# A Helical Minibinder on a DCN1-like Protein

The surface that this binder covered on its target, a DCN1-like protein from a bony vertebrate, was a largely helical patch of aromatic and aliphatic side chains, bordered by charged residues and a short loop. The binder, a 78-residue miniprotein, laid two helices across it.

Target sequence: MDTEKLRALLPRLEQELKDTVKFKDFYQFTFTFAKNPGQKGLDLEMAVAYWNLVLSGRFKFLDLWNTFLLEHHKRSIPRDTWNLLLDFGNMIADDMSNYDEEGAWPVLIDDFVEYARPVVTGSKRSPF

Starting binder sequence: NSDSSKELEEAIKEFIELAEKFEDLFQRLYENRLKKMKKKGASDKEIEKLKKRHRKKQKALQAYFRRNLKELRKALKQ

Predicted structure:
């Protein structure tokens, strides 16, 4: 009983450690590593390549996010957007119902939620 | 105990695999850029600058992974 309860908790504890200390540091390091010297932002092609590696299996909307960026011709990813995308992915509900448009999210993430919410809830009827 | 040590060891294995894929991606992106520069007739000086920057970044990346792996293994012994 006690051994089985402890075993059930271990995967959660490992995930929390990865998200709060080790993985977040690695994720933020990736932006600095991949960015060209002297540029403030990360080129979209580079961002997509590294996101597909580091967020695989960690961000449910990764493919939709990449599609959104390509359709909206975003060429450069700011550091704040890169950093906060991890936080967004960890907190966002499957239907995005818990997203707070009044929160301190980057505009690009606000725009993504507007784009994505009809698609993920199945409410999209006609394109504009 | 031994069950919690096994789960932490699995997490370390996954980190090592991620680090290897990350280094591989970095190498492939570099090789592609080098090929493009040569096709466009880049000078030997421009090519050498790219190679020098790549070696510097590769060392920084390896140091980063080594440092983080050491921290994870230290946690395993606790």
């Amino acid at each position: 009983m006690d051994t089985e309860k402890l075993r059930a908790l271990l995967p959660r504890l490992e995930q929390e450690l990865k998200d709060t200390v080790k993985f977040k540091d690695f994720y933020q390091f990736t932006f600095t590593f991949a960015k060209n010297p002297g540029q403030k932002g990360l080129d979209l092609e580079m961002a997509v390549a590294y996101w597909n590696l580091v967020l695989s299996g960690r961000f449910k909307f990764l493919d939709l996010w990449n599609t959104f960026l390509l359709e909206h011709h975003k060429r450069s990813i700011p550091r704040d957007t890169w950093n906060l995308l991890l936080d967004f992915g960890n907190m966002i509900a499957d239907d995005m119902s818990n997203y707070d448009e009044e929160g301190a999210w980057p505009v690009l993430i606000d725009d993504f939620v507007e784009y994505a919410r009809p698609v993920v809830t199945g409410s999209k009827r006609s394109p504009f | 105990n031994s069950d919690s040590s096994k789960e932490l060891e699995e997490a370390i294995k996954e980190f090592i695999e991620l680090a290897e894929k990350f280094e591989d991606l970095f190498q492939r992106l570099y090789e592609n850029r080098l090929k493009k520069m040569k096709k466009k007739g880049a000078s030997d000086k421009e090519i050498e600058k790219l190679k020098k920057r790549h070696r510097k970044k590769q060392k920084a990346l390896q140091a980063y992974f080594r440092r983080n792996l050491k921290e994870l293994r230290k946690a395993l012994k606790q």

The target's Phe26, Phe29, Phe33, Tyr50 and Leu53 formed the middle of the patch, with Lys22 and Asp25 at one edge and the loop from Lys35 to Pro37 at another. All structures and outcomes here were computed by structure prediction, and none was measured. Each design was made from the best sequence so far, called the parent sequence, and compared with it.

## L72V

When L72V was modeled, the complex with the target was destabilized. Leu72, in the binder's second helix, had made no steady target contact. Valine packed against the target's Lys22, but the binder shifted and its Tyr64 lost a hydrogen bond to the target's Asp25. That disturbance may have outweighed the new contact, and leucine stayed.

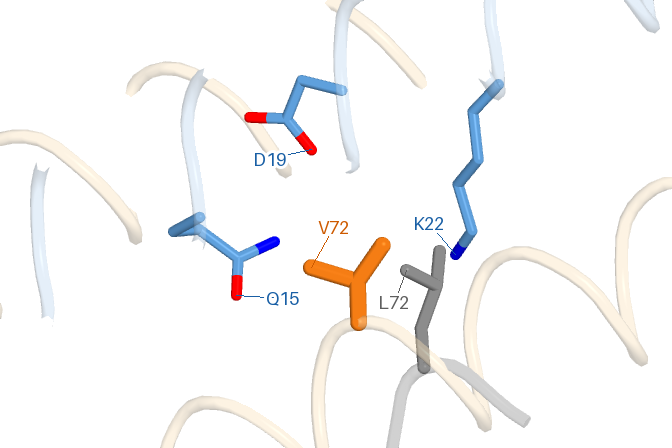
L72V, with the old side chain in gray, the new one in orange, and the target's Gln15, Asp19 and Lys22 in blue. Throughout, dashed lines are the polar contacts of just the one model drawn; a bond that most other predictions lack is treated as absent in the text.

## K57V

With K57V, predicted affinity fell far below that of the parent sequence. Lys57, in the second helix, had lain against the target's Phe33 and hydrogen-bonded to its backbone. Lysine suits such a site because its hydrocarbon stem can cover a ring while its amino tip reaches a carbonyl. Valine has neither the reach nor the donor, and the variant could not be placed reliably on the target.

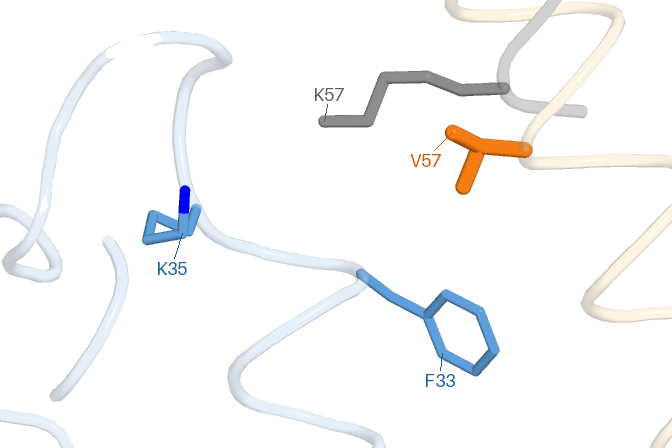
K57V beside the target's Phe33 and Lys35.

## R53M and A75E

Taking on R53M and A75E together was predicted to enhance the binder's engagement with the target. Both lay in the second helix. Methionine kept the arginine's packing on the target's Pro37, offering an uncharged side chain to a nonpolar ring. Ala75 had lacked a steady contact, whereas Glu75 formed a salt bridge with the target's Lys22, displacing the binder's Glu71 from that role.

The binder also shifted, and its Lys57 gained a hydrogen bond to the backbone of the target's Lys35. Neither edit was tried alone, so the credit could not be divided. The pair was carried forward in the new parent sequence.

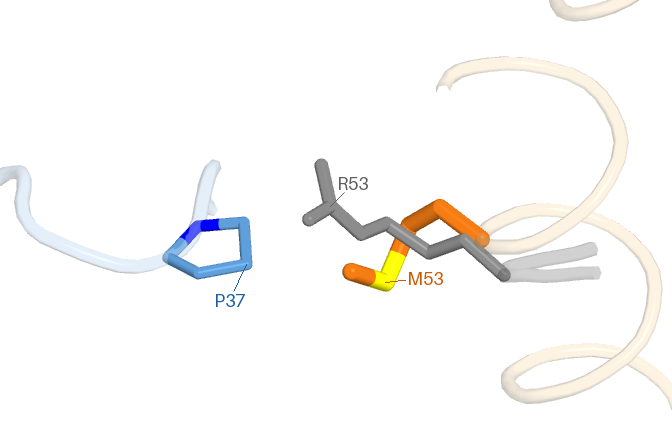
R53M beside the target's Pro37.

## K21R

Against the target, the K21R form was computed to perform on a par with the parent sequence. Lys21, in the first helix, had packed on the target's Leu53, and arginine did likewise, presumably through a similar aliphatic stem. The binder's Tyr64 gained a hydrogen bond to the backbone of the target's Phe26, without evident benefit. Lysine was retained.

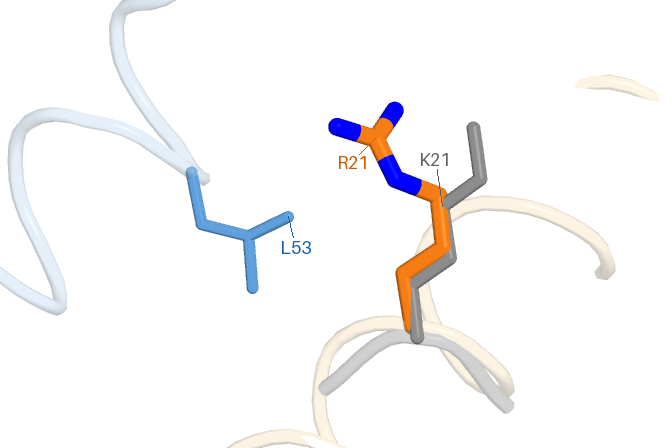
K21R beside the target's Leu53.

## L61V

With L61V in place, the binder appeared to match the parent sequence in predicted binding. Leu61, in the second helix, had rested on the target's Phe29 and Phe33, and the shorter valine still reached both rings. Leucine's extra length seemed dispensable, but the edit offered no advantage and was not kept.

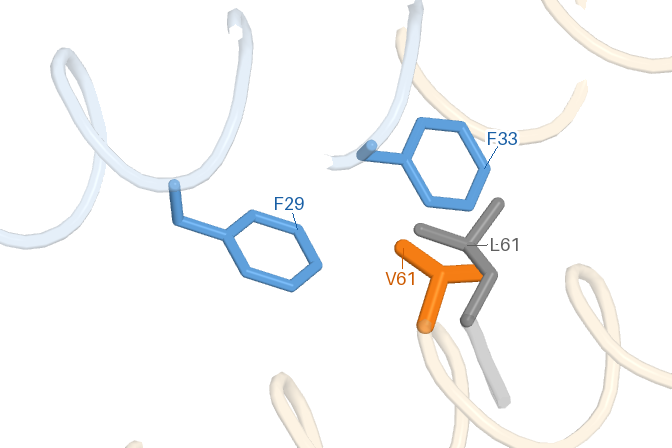
L61V against the target's Phe29 and Phe33.

## L29V

Modeling L29V left the complex greatly destabilized. Leu29, in the first helix, had packed against the target's Met46, Ala49 and Tyr50, of which valine reached only Met46. The salt bridge with the target's Lys22 also passed from the binder's Glu75 back to Glu71. The shorter side chain probably left this nonpolar site underfilled, and leucine remained.

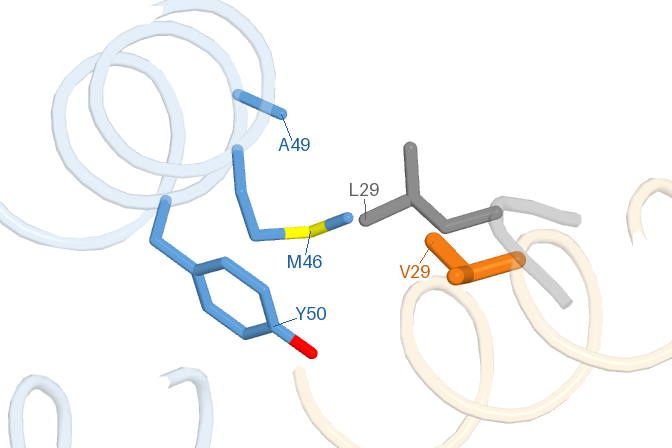
L29V near the target's Met46, Ala49 and Tyr50.

## F22M

Under F22M, the predicted affinity of the parent sequence was retained. The binder's Phe22, in the first helix, had sat among the target's Phe26, Thr30, Phe33, Tyr50, Leu53 and Val54. Methionine kept all of these but Val54, while the binder's Glu75 lost its salt bridge. A large, flexible hydrophobic group could apparently stand in for the ring, although the edit was not adopted.

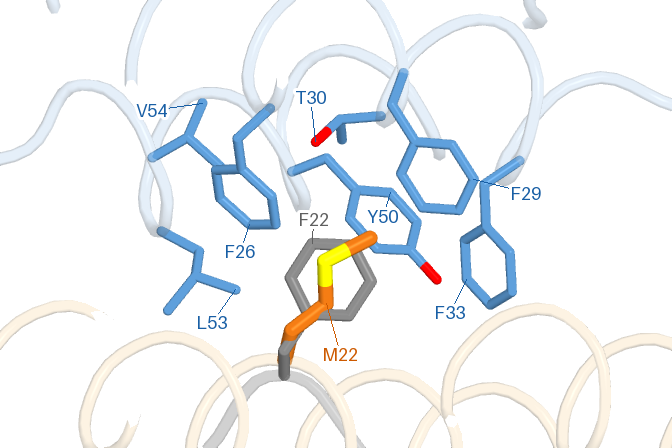
F22M among the target's Phe26, Phe29, Thr30, Phe33, Tyr50, Leu53 and Val54.

## F26L

If the binder took on F26L, its engagement with the target was expected to be severely impaired. The binder's Phe26, in the first helix, had packed only on the target's Phe33, yet with leucine no dependable binding arrangement emerged. Ring-to-ring packing may have mattered, or the phenylalanine may have braced the binder's own helices. The edit was discarded.

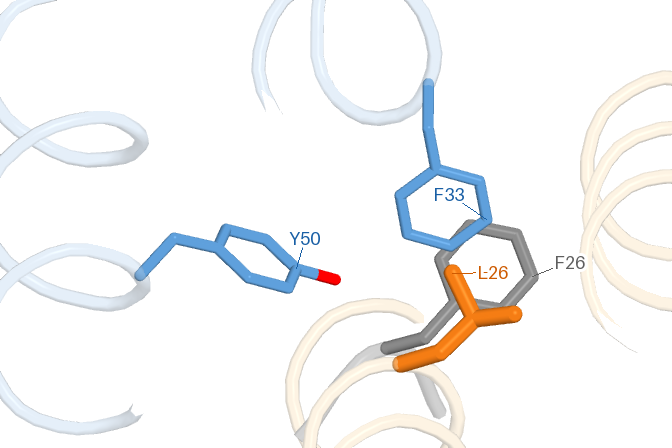
F26L near the target's Phe33 and Tyr50.

## L61Y and Y64N

The form carrying L61Y and Y64N performed far worse than the parent sequence in the predictions. Leu61 had touched the target's Phe29 and Phe33. Tyr64, a turn further along the second helix, had packed on the target's Phe26 and Phe29 while hydrogen-bonding to Asp25.

The variant's position on the target was uncertain. Asparagine could hardly replace a ring that served both nonpolar and polar partners, and tyrosine may have crowded position 61, but the two effects could not be separated. Neither edit was kept.

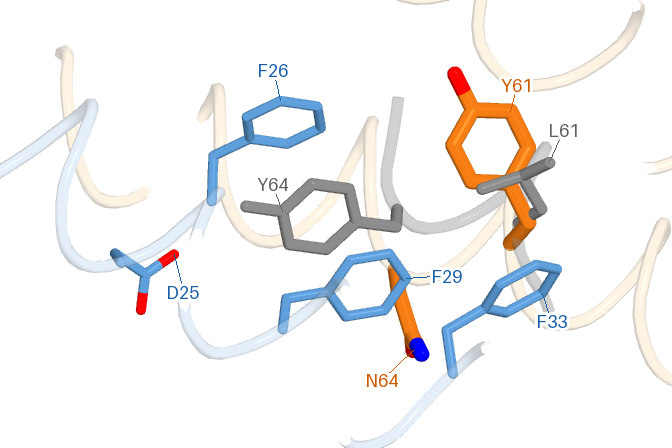
L61Y and Y64N, laid onto the parent sequence's pose, with the target's Asp25, Phe26, Phe29 and Phe33.

## K57L

With K57L in place, the modeled binder fell far short of the parent sequence. Lys57 had by now been hydrogen-bonding to the backbones of the target's Phe33 and Lys35 as well as packing on Phe33. Leucine supplies more hydrocarbon than valine but still no side-chain donor, and again no convincing complex resulted. Nonpolar bulk alone seemed insufficient, so lysine stayed.

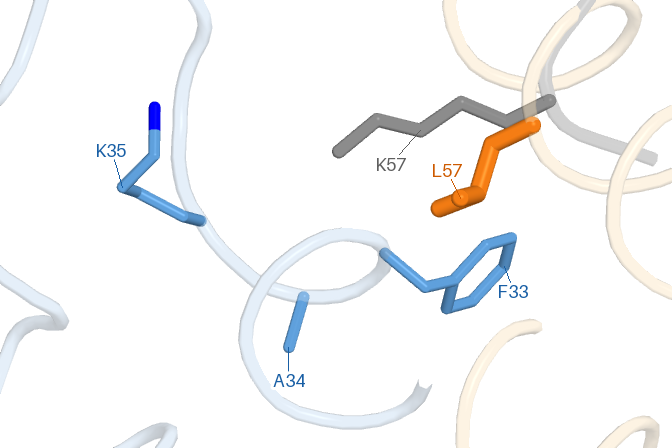
K57L, laid onto the parent sequence's pose, with the target's Phe33, Ala34 and Lys35.

## L29F

When L29F was modeled, the complex was strongly destabilized. Phenylalanine preserved leucine's contacts with the target's Met46, Ala49 and Tyr50 and added Glu45, so lost contacts did not explain the result. Taken with L29V, it suggested a site sensitive to size and shape, which leucine fitted better than a smaller or larger group. The parent sequence stood.

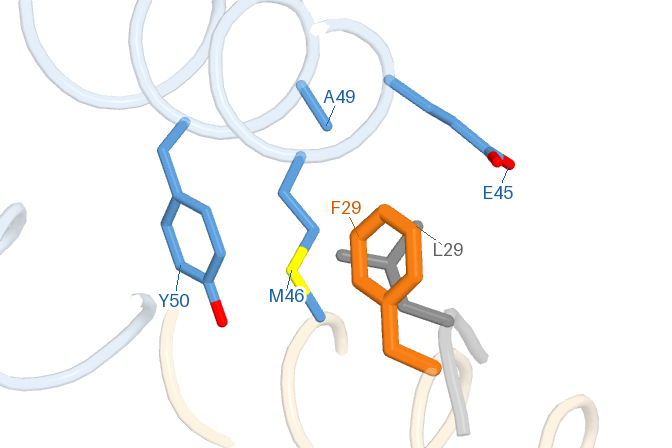
L29F against the target's Glu45, Met46, Ala49 and Tyr50.

## K57D

For K57D, computed affinity was sharply diminished relative to the parent sequence. Aspartate replaced the lysine that had bonded to the backbones of the target's Phe33 and Lys35, and the model found no trustworthy placement. A short carboxylate cannot donate to backbone carbonyls and would tend to repel them. Like valine and leucine, it lacked lysine's long reach and donor tip, the likeliest common cause, and it too was dropped.

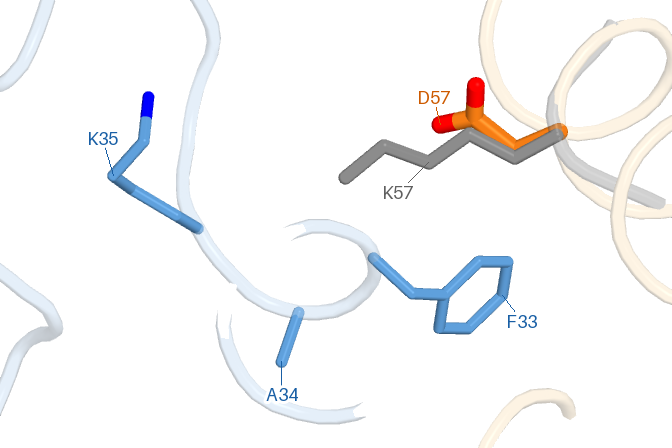
K57D, laid onto the parent sequence's pose, with the target's Phe33, Ala34 and Lys35.

## L61A

L61A was expected to preserve the binder's engagement with the target. Alanine kept leucine's contact with the target's Phe33 but lost Phe29, and the binder's Phe22 slipped away from the target's Val54. As with valine, trimming this side chain cost little, suggesting that position 61 bore little of the load despite its aromatic neighbors. Leucine remained in the parent sequence.

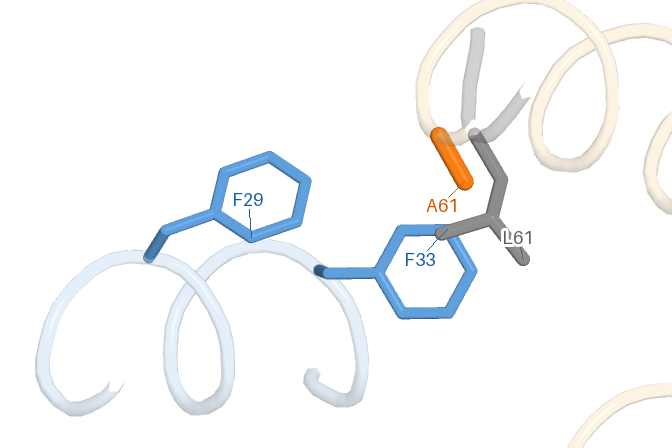
L61A near the target's Phe29 and Phe33.

## E17A

The E17A form was predicted to perform about as well as the parent sequence. Neither glutamate nor alanine at this first-helix position made steady contact with the target, so removing the charge probably changed little at the interface. The edit was not carried forward.

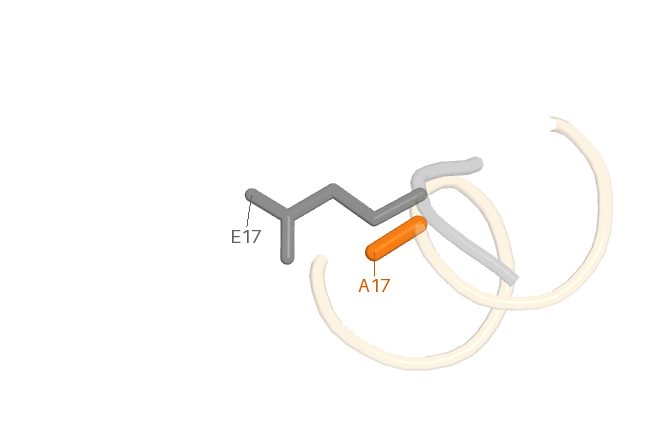
E17A, with no target residue close enough to be drawn.

## F15W

With F15W in place, the binder was predicted to outbind the parent sequence. Phe15, in the first helix, had made no steady target contact, whereas the larger indole packed on the target's Lys22 and Phe26. It probably helped by extending the covered surface over a lysine stem and an aromatic ring.

The bond from the binder's Tyr64 to the target's Phe26 backbone also appeared, but it had accompanied neutral and unfavorable edits too, making it a poor explanation. F15W joined the parent sequence.

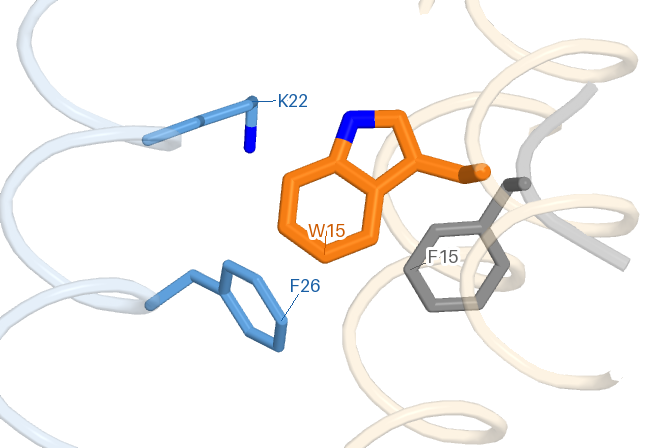
F15W against the target's Lys22 and Phe26.

## A11Q

When A11Q was modeled, the complex was stabilized. Ala11, early in the first helix, had lacked a steady partner. Glutamine, whose amide can both donate and accept, hydrogen-bonded to the side chain and backbone of the target's Gln15 and packed on Asp19.

The binder's Ser4 and Glu7 also came against the target's Pro11 and Glu16, respectively, and its Trp15 gained a hydrogen bond to the target's Asp19. The binder's Leu25 lost contact with the target's Ala49. The edit seemed to secure the start of the helix along a polar stretch, and it was kept.

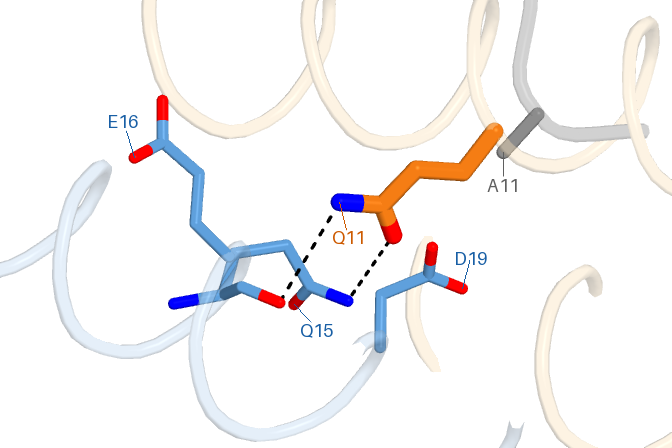
A11Q beside the target's Gln15, Glu16 and Asp19.

## The resulting binder

The best design combined A11Q, F15W, R53M and A75E. It was predicted to bind far better than the starting binder, with a confidently modeled interface.

Final binder sequence: NSDSSKELEEQIKEWIELAEKFEDLFQRLYENRLKKMKKKGASDKEIEKLKKMHRKKQKALQAYFRRNLKELRKELKQ

In this model the salt bridge to the target's Lys22 came from Glu71, and Glu75 had no steady contact. The binder's Glu7 paired with the target's Arg12 but also lay near the like charge of Glu16.

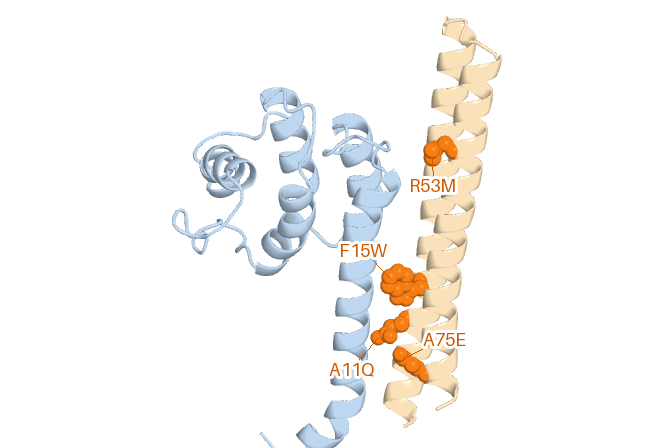
The final complex, with the target in pale blue, the binder in pale orange, and the side chains that differ from the start as orange spheres.

## What the target wanted from a binder

The predictions favored a hydrophobic center with specific requirements: phenylalanine at binder position 26 against the target's Phe33, leucine at 29 against Met46, Ala49 and Tyr50, and a large nonpolar residue, phenylalanine or methionine, at 22. Position 57 needed lysine's combination of a long stem and a donor for the target's backbone. Tyrosine at 64 linked the aromatic patch to the target's Asp25, though its contribution was never isolated.

Around that center, the models favored tryptophan at 15 over the target's Lys22 and Phe26, glutamine at 11 facing the target's Gln15, and Met53 with Glu75 as a pair. Position 21 accepted arginine, 17 accepted alanine, and 61 tolerated smaller nonpolar residues. The changes to avoid were valine or phenylalanine at 29, leucine at 26, nonpolar or acidic replacements at 57, Tyr61 combined with Asn64 and, less severely, valine at 72.